The binder covers a largely hydrophobic patch on a CheY-like chemotaxis protein from Leeuwenhoekiella: a leucine-rich helix face, with polar side chains at its edges and a proline-bearing loop alongside. Nothing here has been measured, and all structures and outcomes are a model's predictions.

Target sequence: MPETPTTLSVLAVDDNKLNLILLSQLLKLLGLSSDLAYSGAEAIEKAKFNDYQVIFMDIHMPEIDGFMATQEIRKYNQDVLIFALSADTTKPAIQKGLKSGMNAYLSKPITKDRLVAVLKEYLGDAIISLSA

Starting binder, a 68-residue minibinder: QSSEQLYEEILIMKQILQLILEEIDELEAMNPKTEDERKKKRKEYINARQQYEVFSRDYREEVRKYLQ

Computed backbone of the complex, before any changes:
């Protein structure tokens, strides 16, 4: 048996390697693993060929940003949870994220507590197996 | 048991802090040649410093819980 009773398929997207490593490690503290994408184009491709339940989507990426990547993913997947990650928390930026099809807009830097909160809100308490 | 899990989490958080410090050191050693490179370095440096501040605070809180 390769997995525990409940596994969450997660994609983490950011063009900054440090940000991806940090998010990956924060998810690991919660008992979760993730695939990584280093661009909007890679995110679109991986989301097309994998059934992710959650995508953490950085906004500011060169070429294809998080808004554009979300719009592309939404053309064929209305169910995946897409959470924006951005240092820009202005109302216009948040509104644009939601209009692009994102489910929530999270501020950077992301923290363990913020990850727990959003995952519990959208997926319930059982999905996070280790809260200690 | 729970104490062992908390200790393992603290070790992982310590490794994360070291990775952030290594990135800050690398950014400080860079010599950007163009204005675009200077803006990118500054943005990445601010990002790494902010990550350090938040994560070091969370790390200290987790250590405090362990020592109780």
């Amino acid at each position: 048996m390769p997995e525990t009773p409940t596994t969450l398929s997660v994609l983490a997207v950011d063009d900054n390697k440090l940000n991806l490593i940090l998010l990956s490690q924060l998810l690991k503290l919660l008992g979760l693993s993730s695939d990584l994408a280093y661009s909007g184009a890679e995110a679109i491709e991986k989301a097309k060929f994998n059934d992710y339940q959650v995508i953490f989507m950085d906004i500011h990426m060169p070429e294809i940003d998080g808004f554009m990547a979300t719009q592309e993913i939404r053309k064929y997947n209305q169910d995946v949870l897409i959470f924006a990650l951005s240092a820009d928390t202005t109302k216009p930026a948040i509104q644009k994220g939601l209009k692009s099809g994102m489910n929530a807009y999270l501020s950077k830097p992301i923290t363990k507590d913020r990850l727990v909160a959003v995952l519990k809100e959208y997926l319930g308490d059982a999905i996070i197996s280790l809260s200690a | 048991q729970s104490s062992e899990q908390l200790y393992e989490e603290i070790l992982i958080m310590k490794q994360i802090l070291q990775l952030i410090l290594e990135e800050i050191d690398e950014l400080e050693a860079m010599n950007p040649k163009t204005e675009d490179e200077r803006k990118k370095k500054r943005k990445e440096y601010i990002n790494a410093r902010q990550q350090y501040e938040v994560f070091s605070r969370d790390y200290r809180e987790e250590v405090r819980k362990y020592l109780q």

Two binder helices meet this surface. The first lies along target L18, L22, Q25 and L29, with a salt bridge from binder E9 to target K112. The second reaches target N19, L22, L26 and P109. Each step makes one replacement in the running best, initially the starting binder.

What does F55I do on the binder's second helix, where the phenylalanine ring rests against target L26? The design becomes less likely to bind, by the model. No reliable pose emerges, perhaps because a branched side chain cannot stand in for a flat ring.

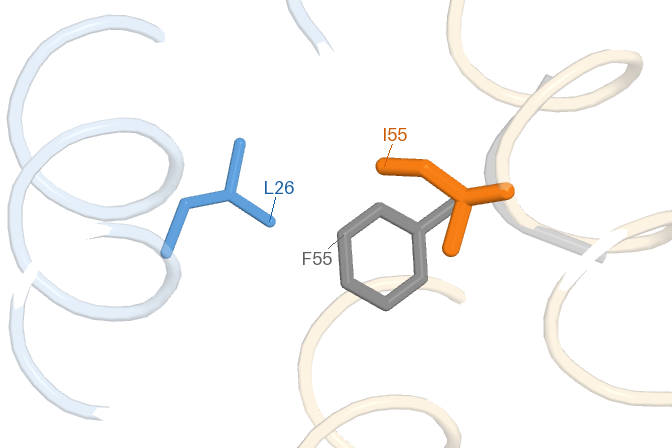
Binder F55I beside target L26, with the old side chain gray, the new one orange and target residues blue. Throughout, dashed lines are the polar contacts of just the one model drawn; a bond that most other predictions lack is treated as absent in the text.

And V54I next door, where the binder's valine touches P109 in the target's loop? Binding is again predicted to be less likely. The model cannot place this variant with confidence, so contacts offer no explanation, though there may be little room for an extra carbon.

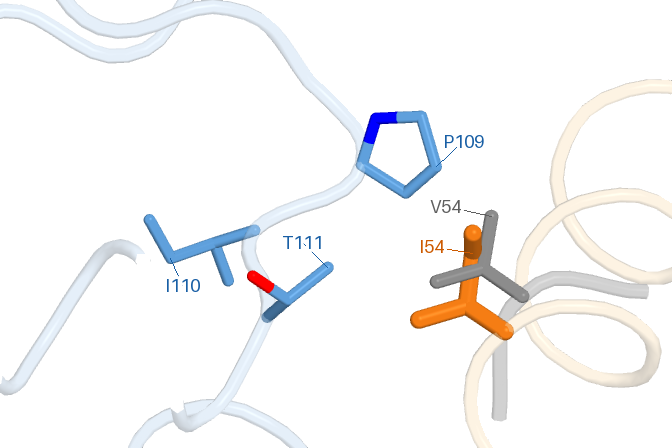
Binder V54I with target P109, I110 and T111.

How does the first helix take E23I, which replaces a glutamate lying against target L18? The modelled chance of binding is about the same. Isoleucine touches target L18 and L22, and the pose shifts: binder M13, I16 and L19 gain contacts with target L29, L26 and I21, respectively. Meanwhile, binder N47 and Q51 lose their hydrogen bonds to target N19, and Q51 leaves L22. Gains and losses seem to cancel, and the starting binder stays.

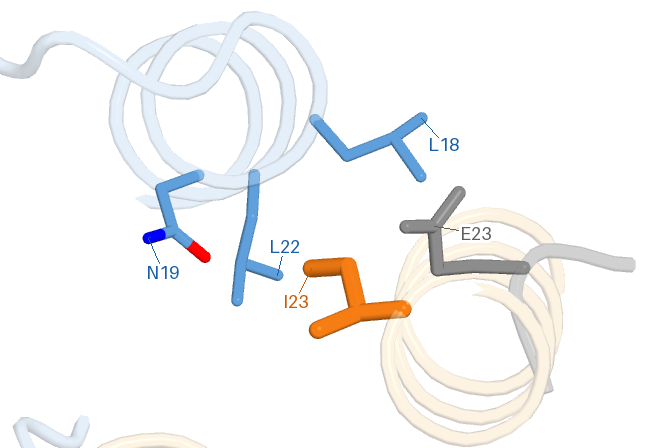
Binder E23I with target L18, N19 and L22.

What if the ring against target L26 is changed by F55H? By the model, this design is far more likely to bind, and it becomes the running best. Histidine keeps the L26 contact, and binder I16 now reaches that leucine too. A smaller, more polar ring may let the helices settle better while preserving the flat shape that isoleucine lacks.

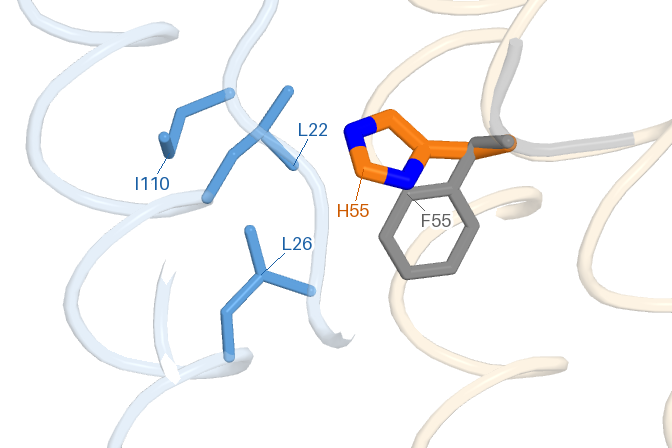
Binder F55H with target L22, L26 and I110.

With H55 in place, what comes of E23Y at the glutamate touching target L18? Predicted binding becomes much less likely. Tyrosine still meets L18, but binder I16 loses target L22, suggesting that the bulky ring disturbs packing farther along the helix.

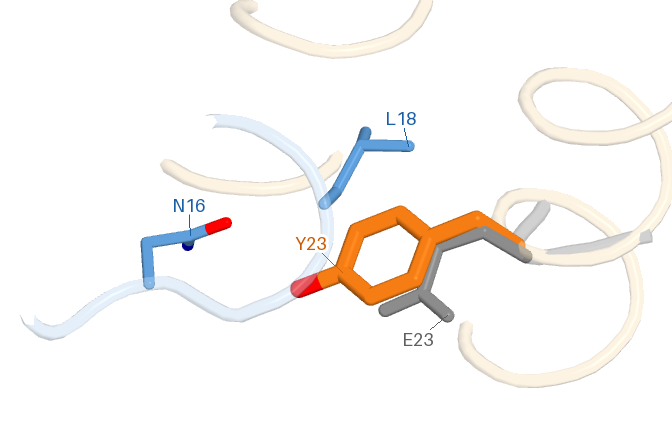
Binder E23Y with target N16 and L18.

Does L19I matter, at a first-helix leucine that only grazes target L18, I21 and Q25? The model finds binding about as likely as before. Isoleucine settles against target I21, apparently too peripheral a contact to count for much, and the running best keeps its leucine.

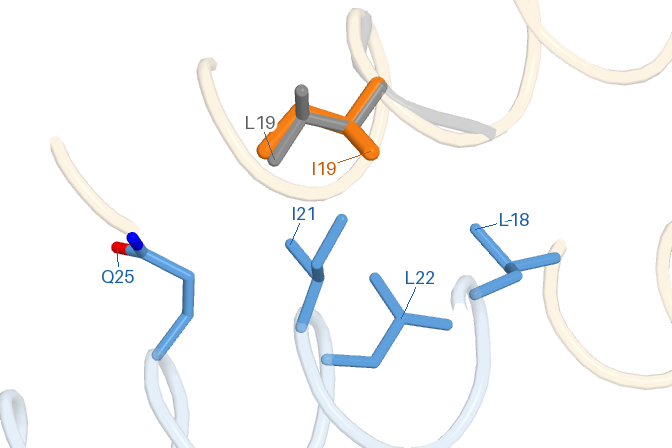
Binder L19I with target L18, I21, L22 and Q25.

What about E23Q, which removes the charge from the glutamate on target L18 but keeps its shape? The variant is far less likely to bind, by the model. Yet glutamine retains L18 and adds a hydrogen bond to target N19. The contacts do not explain the drop, and lost charge alone cannot, since isoleucine was tolerated earlier.

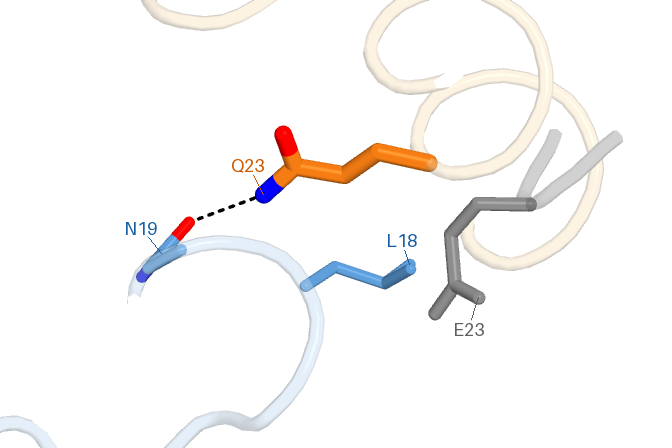
Binder E23Q with target L18 and N19.

On the second helix, binder Q51 hydrogen-bonds to target N19 and leans on L22, so what follows from Q51N? The model rates binding more likely, and the replacement is carried forward. Asparagine keeps L22 and gives up the N19 bond, while binder H55 gains a hydrogen bond to the backbone of target I110. The shorter side chain may let this helix sit more comfortably against the loop.

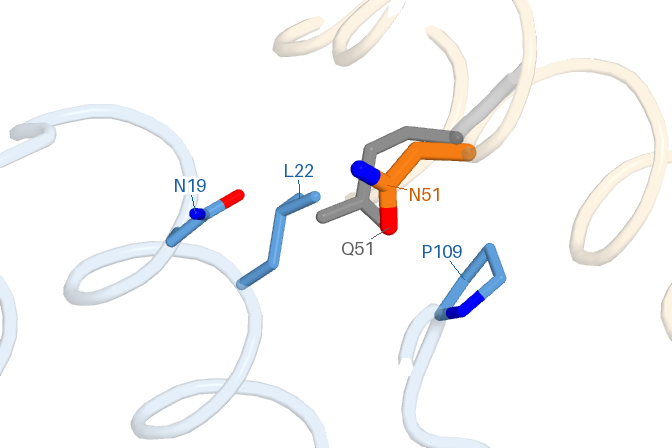
Binder Q51N with target N19, L22 and P109.

How does I16M fare on the first helix, where isoleucine now contacts target Q25 and L26? This design is more likely to bind in the model and takes over as the running best. Methionine spans target L22, Q25 and L26, while binder I12 gains target Q25 and binder I20 gains target L18. The bond from H55 to I110 disappears, but a long, flexible side chain probably compensates by filling the space among the leucines.

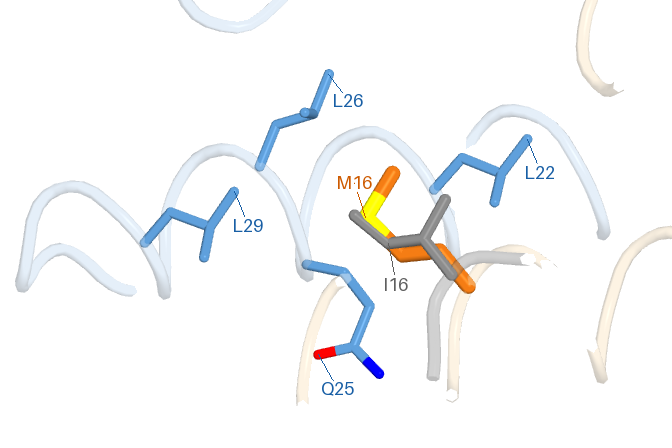
Binder I16M with target L22, Q25, L26 and L29.

Now that the binder carries N51 and M16, what does E23Y do at the glutamate against target L18? It makes binding less likely, by the model. Tyrosine holds L18, but binder I20 loses it. In both backgrounds, the ring seems to cost a neighbor its packing.

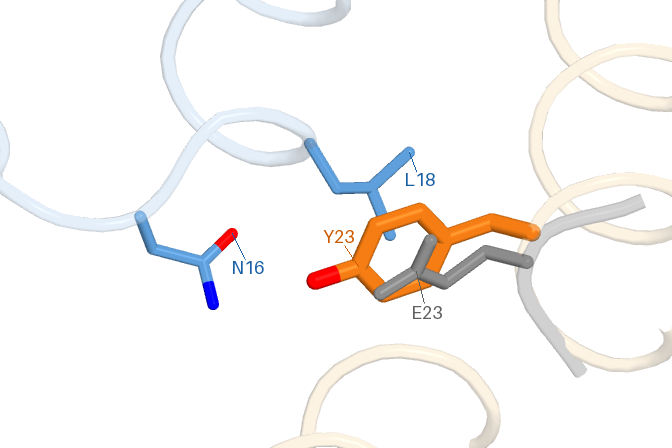
Binder E23Y with target N16 and L18.

What happens when H55K puts lysine in place of the histidine on target L26? The predicted likelihood of binding falls sharply, and no dependable pose is found. A charged, flexible chain probably suits this leucine poorly, and both residues that support a pose here are flat rings.

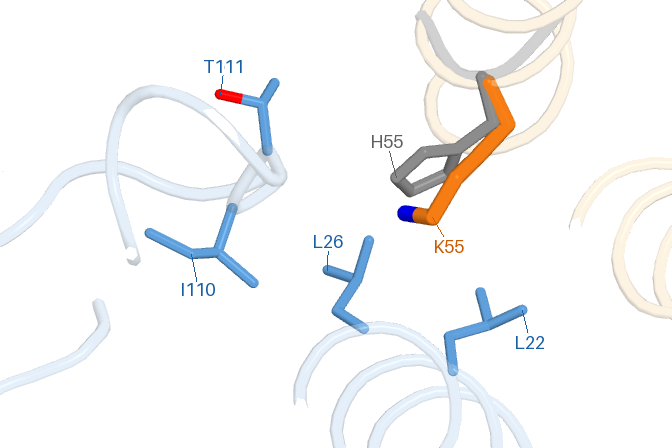
Binder H55K, laid onto the earlier design's pose, with target L22, L26, I110 and T111.

Binder N47, on the second helix, hydrogen-bonds to target N19, so what is the effect of N47D? The model considers this variant less likely to bind. Aspartate makes no lasting target contact, and binder I20 loses target L18. Though similar in size, aspartate lacks the amide's hydrogen-bond donor, which may be what N19 needs.

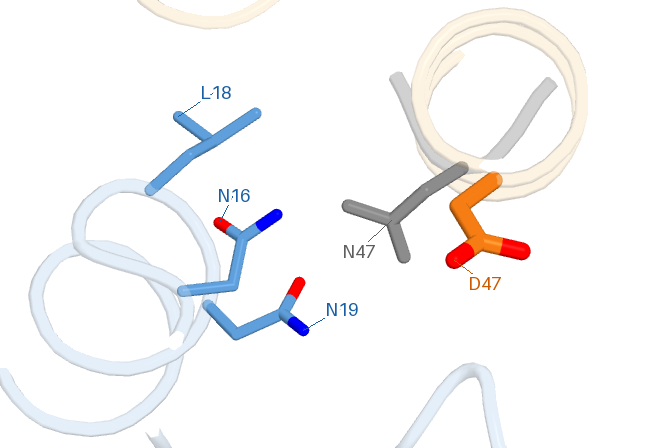
Binder N47D with target N16, L18 and N19.

And N47F, at that same partner of target N19? Here binding is far less likely, by the model. Phenylalanine only brushes target N19 and A87, although binder H55 regains its bond to the target I110 backbone. Both replacements suggest that this polar spot favors a small amide.

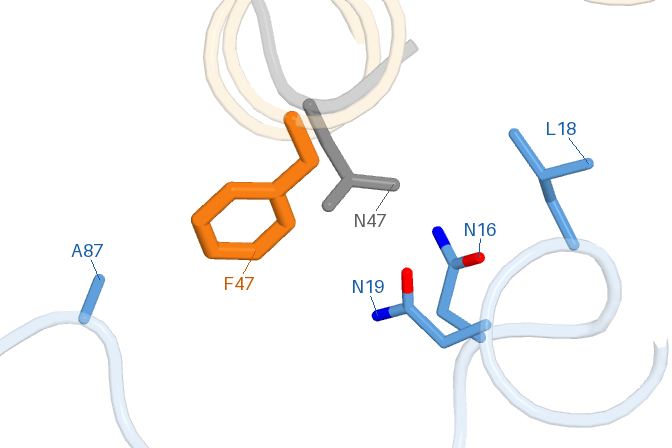
Binder N47F with target N16, L18, N19 and A87.

What does Q15M change on the first helix, where glutamine hydrogen-bonds to target Q25? The computed odds of binding hardly move. Methionine lies against Q25 instead, and binder I12 loses its contact there. The exchange appears even, so Q15 stays.

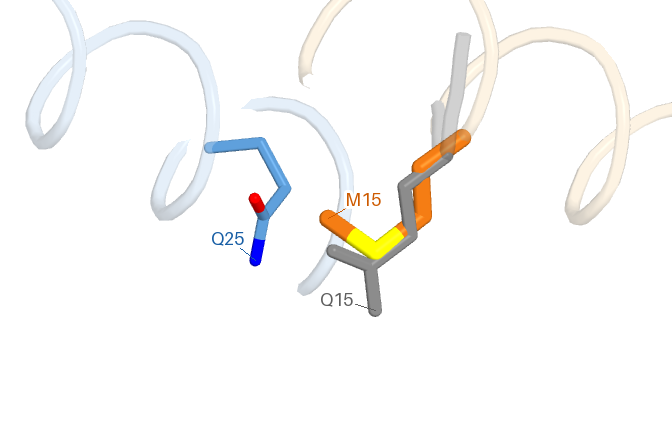
Binder Q15M with target Q25.

How does the interface respond to I20W, at a first-helix isoleucine resting on target L18 and L22? By the model, binding is about equally likely, and the running best stands. Tryptophan keeps both leucines. Binder E9, M16 and L19 gain packing on target K112, I21 and L18, respectively, but binder I12 loses target K28, and M16 loses target Q25 and L26. The large ring seems to redistribute contacts without improving the fit.

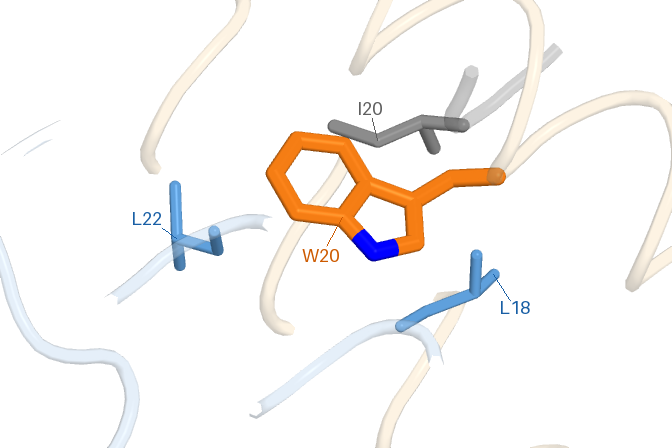
Binder I20W with target L18 and L22.

What of E23K, which reverses the charge of the residue touching target L18? The design is about as likely to bind as before, in the model, and glutamate is kept. Lysine also touches L18, presumably through its carbon chain, so a negative charge does not appear necessary.

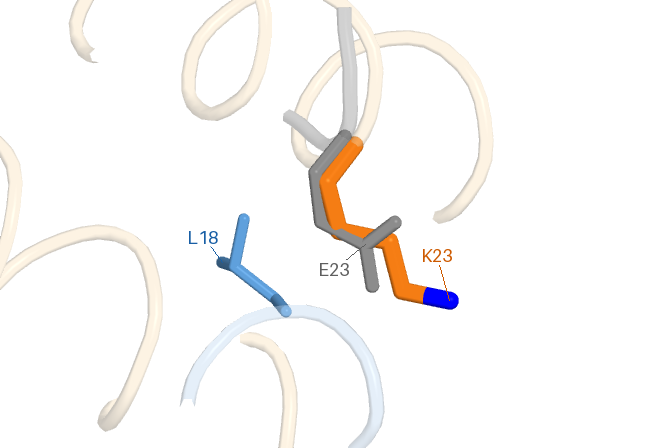
Binder E23K with target L18.

The best design overall carries F55H, Q51N and I16M. It has a confidently predicted interface and is far more likely to bind than the starting binder, by the model.

Final sequence: QSSEQLYEEILIMKQMLQLILEEIDELEAMNPKTEDERKKKRKEYINARQNYEVHSRDYREEVRKYLQ

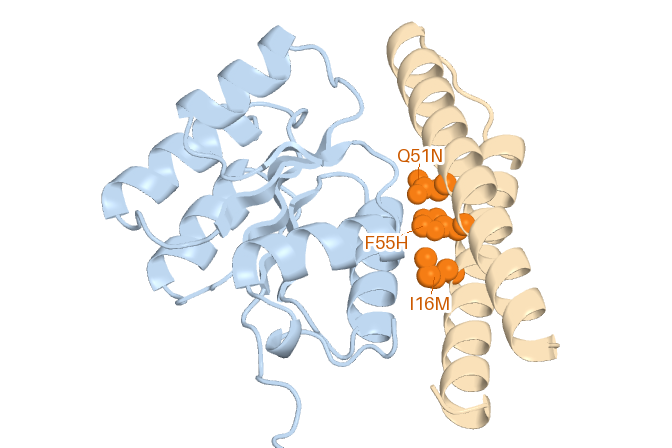
The whole final complex, with the target pale blue, the binder pale orange and side chains that differ from the start as orange spheres.

For this target, the predictions favor hydrophobic cover along the leucine-rich helix: binder I12 and M13 on target L29, flexible M16 across target L22, Q25 and L26, and I20 on target L18 and L22. On the binder's second helix, they favor a small flat ring, histidine, at 55 against target L26, valine at 54 against target P109, and short amides at 51, beside target L22 and P109, and at 47, bonded to target N19. Binder E9 pairs with target K112 and binder Q1 bonds to target S131, though neither is tested by replacement.

Binder positions 15, 19 and 20 tolerate the hydrophobic alternatives tried, and 23 accepts isoleucine or lysine, all without predicted gain. The model disfavors isoleucine or lysine at 55, isoleucine at 54, aspartate or phenylalanine at 47, and tyrosine or glutamine at 23. Overall, it appears to reward well-fitted packing more than an added hydrogen bond.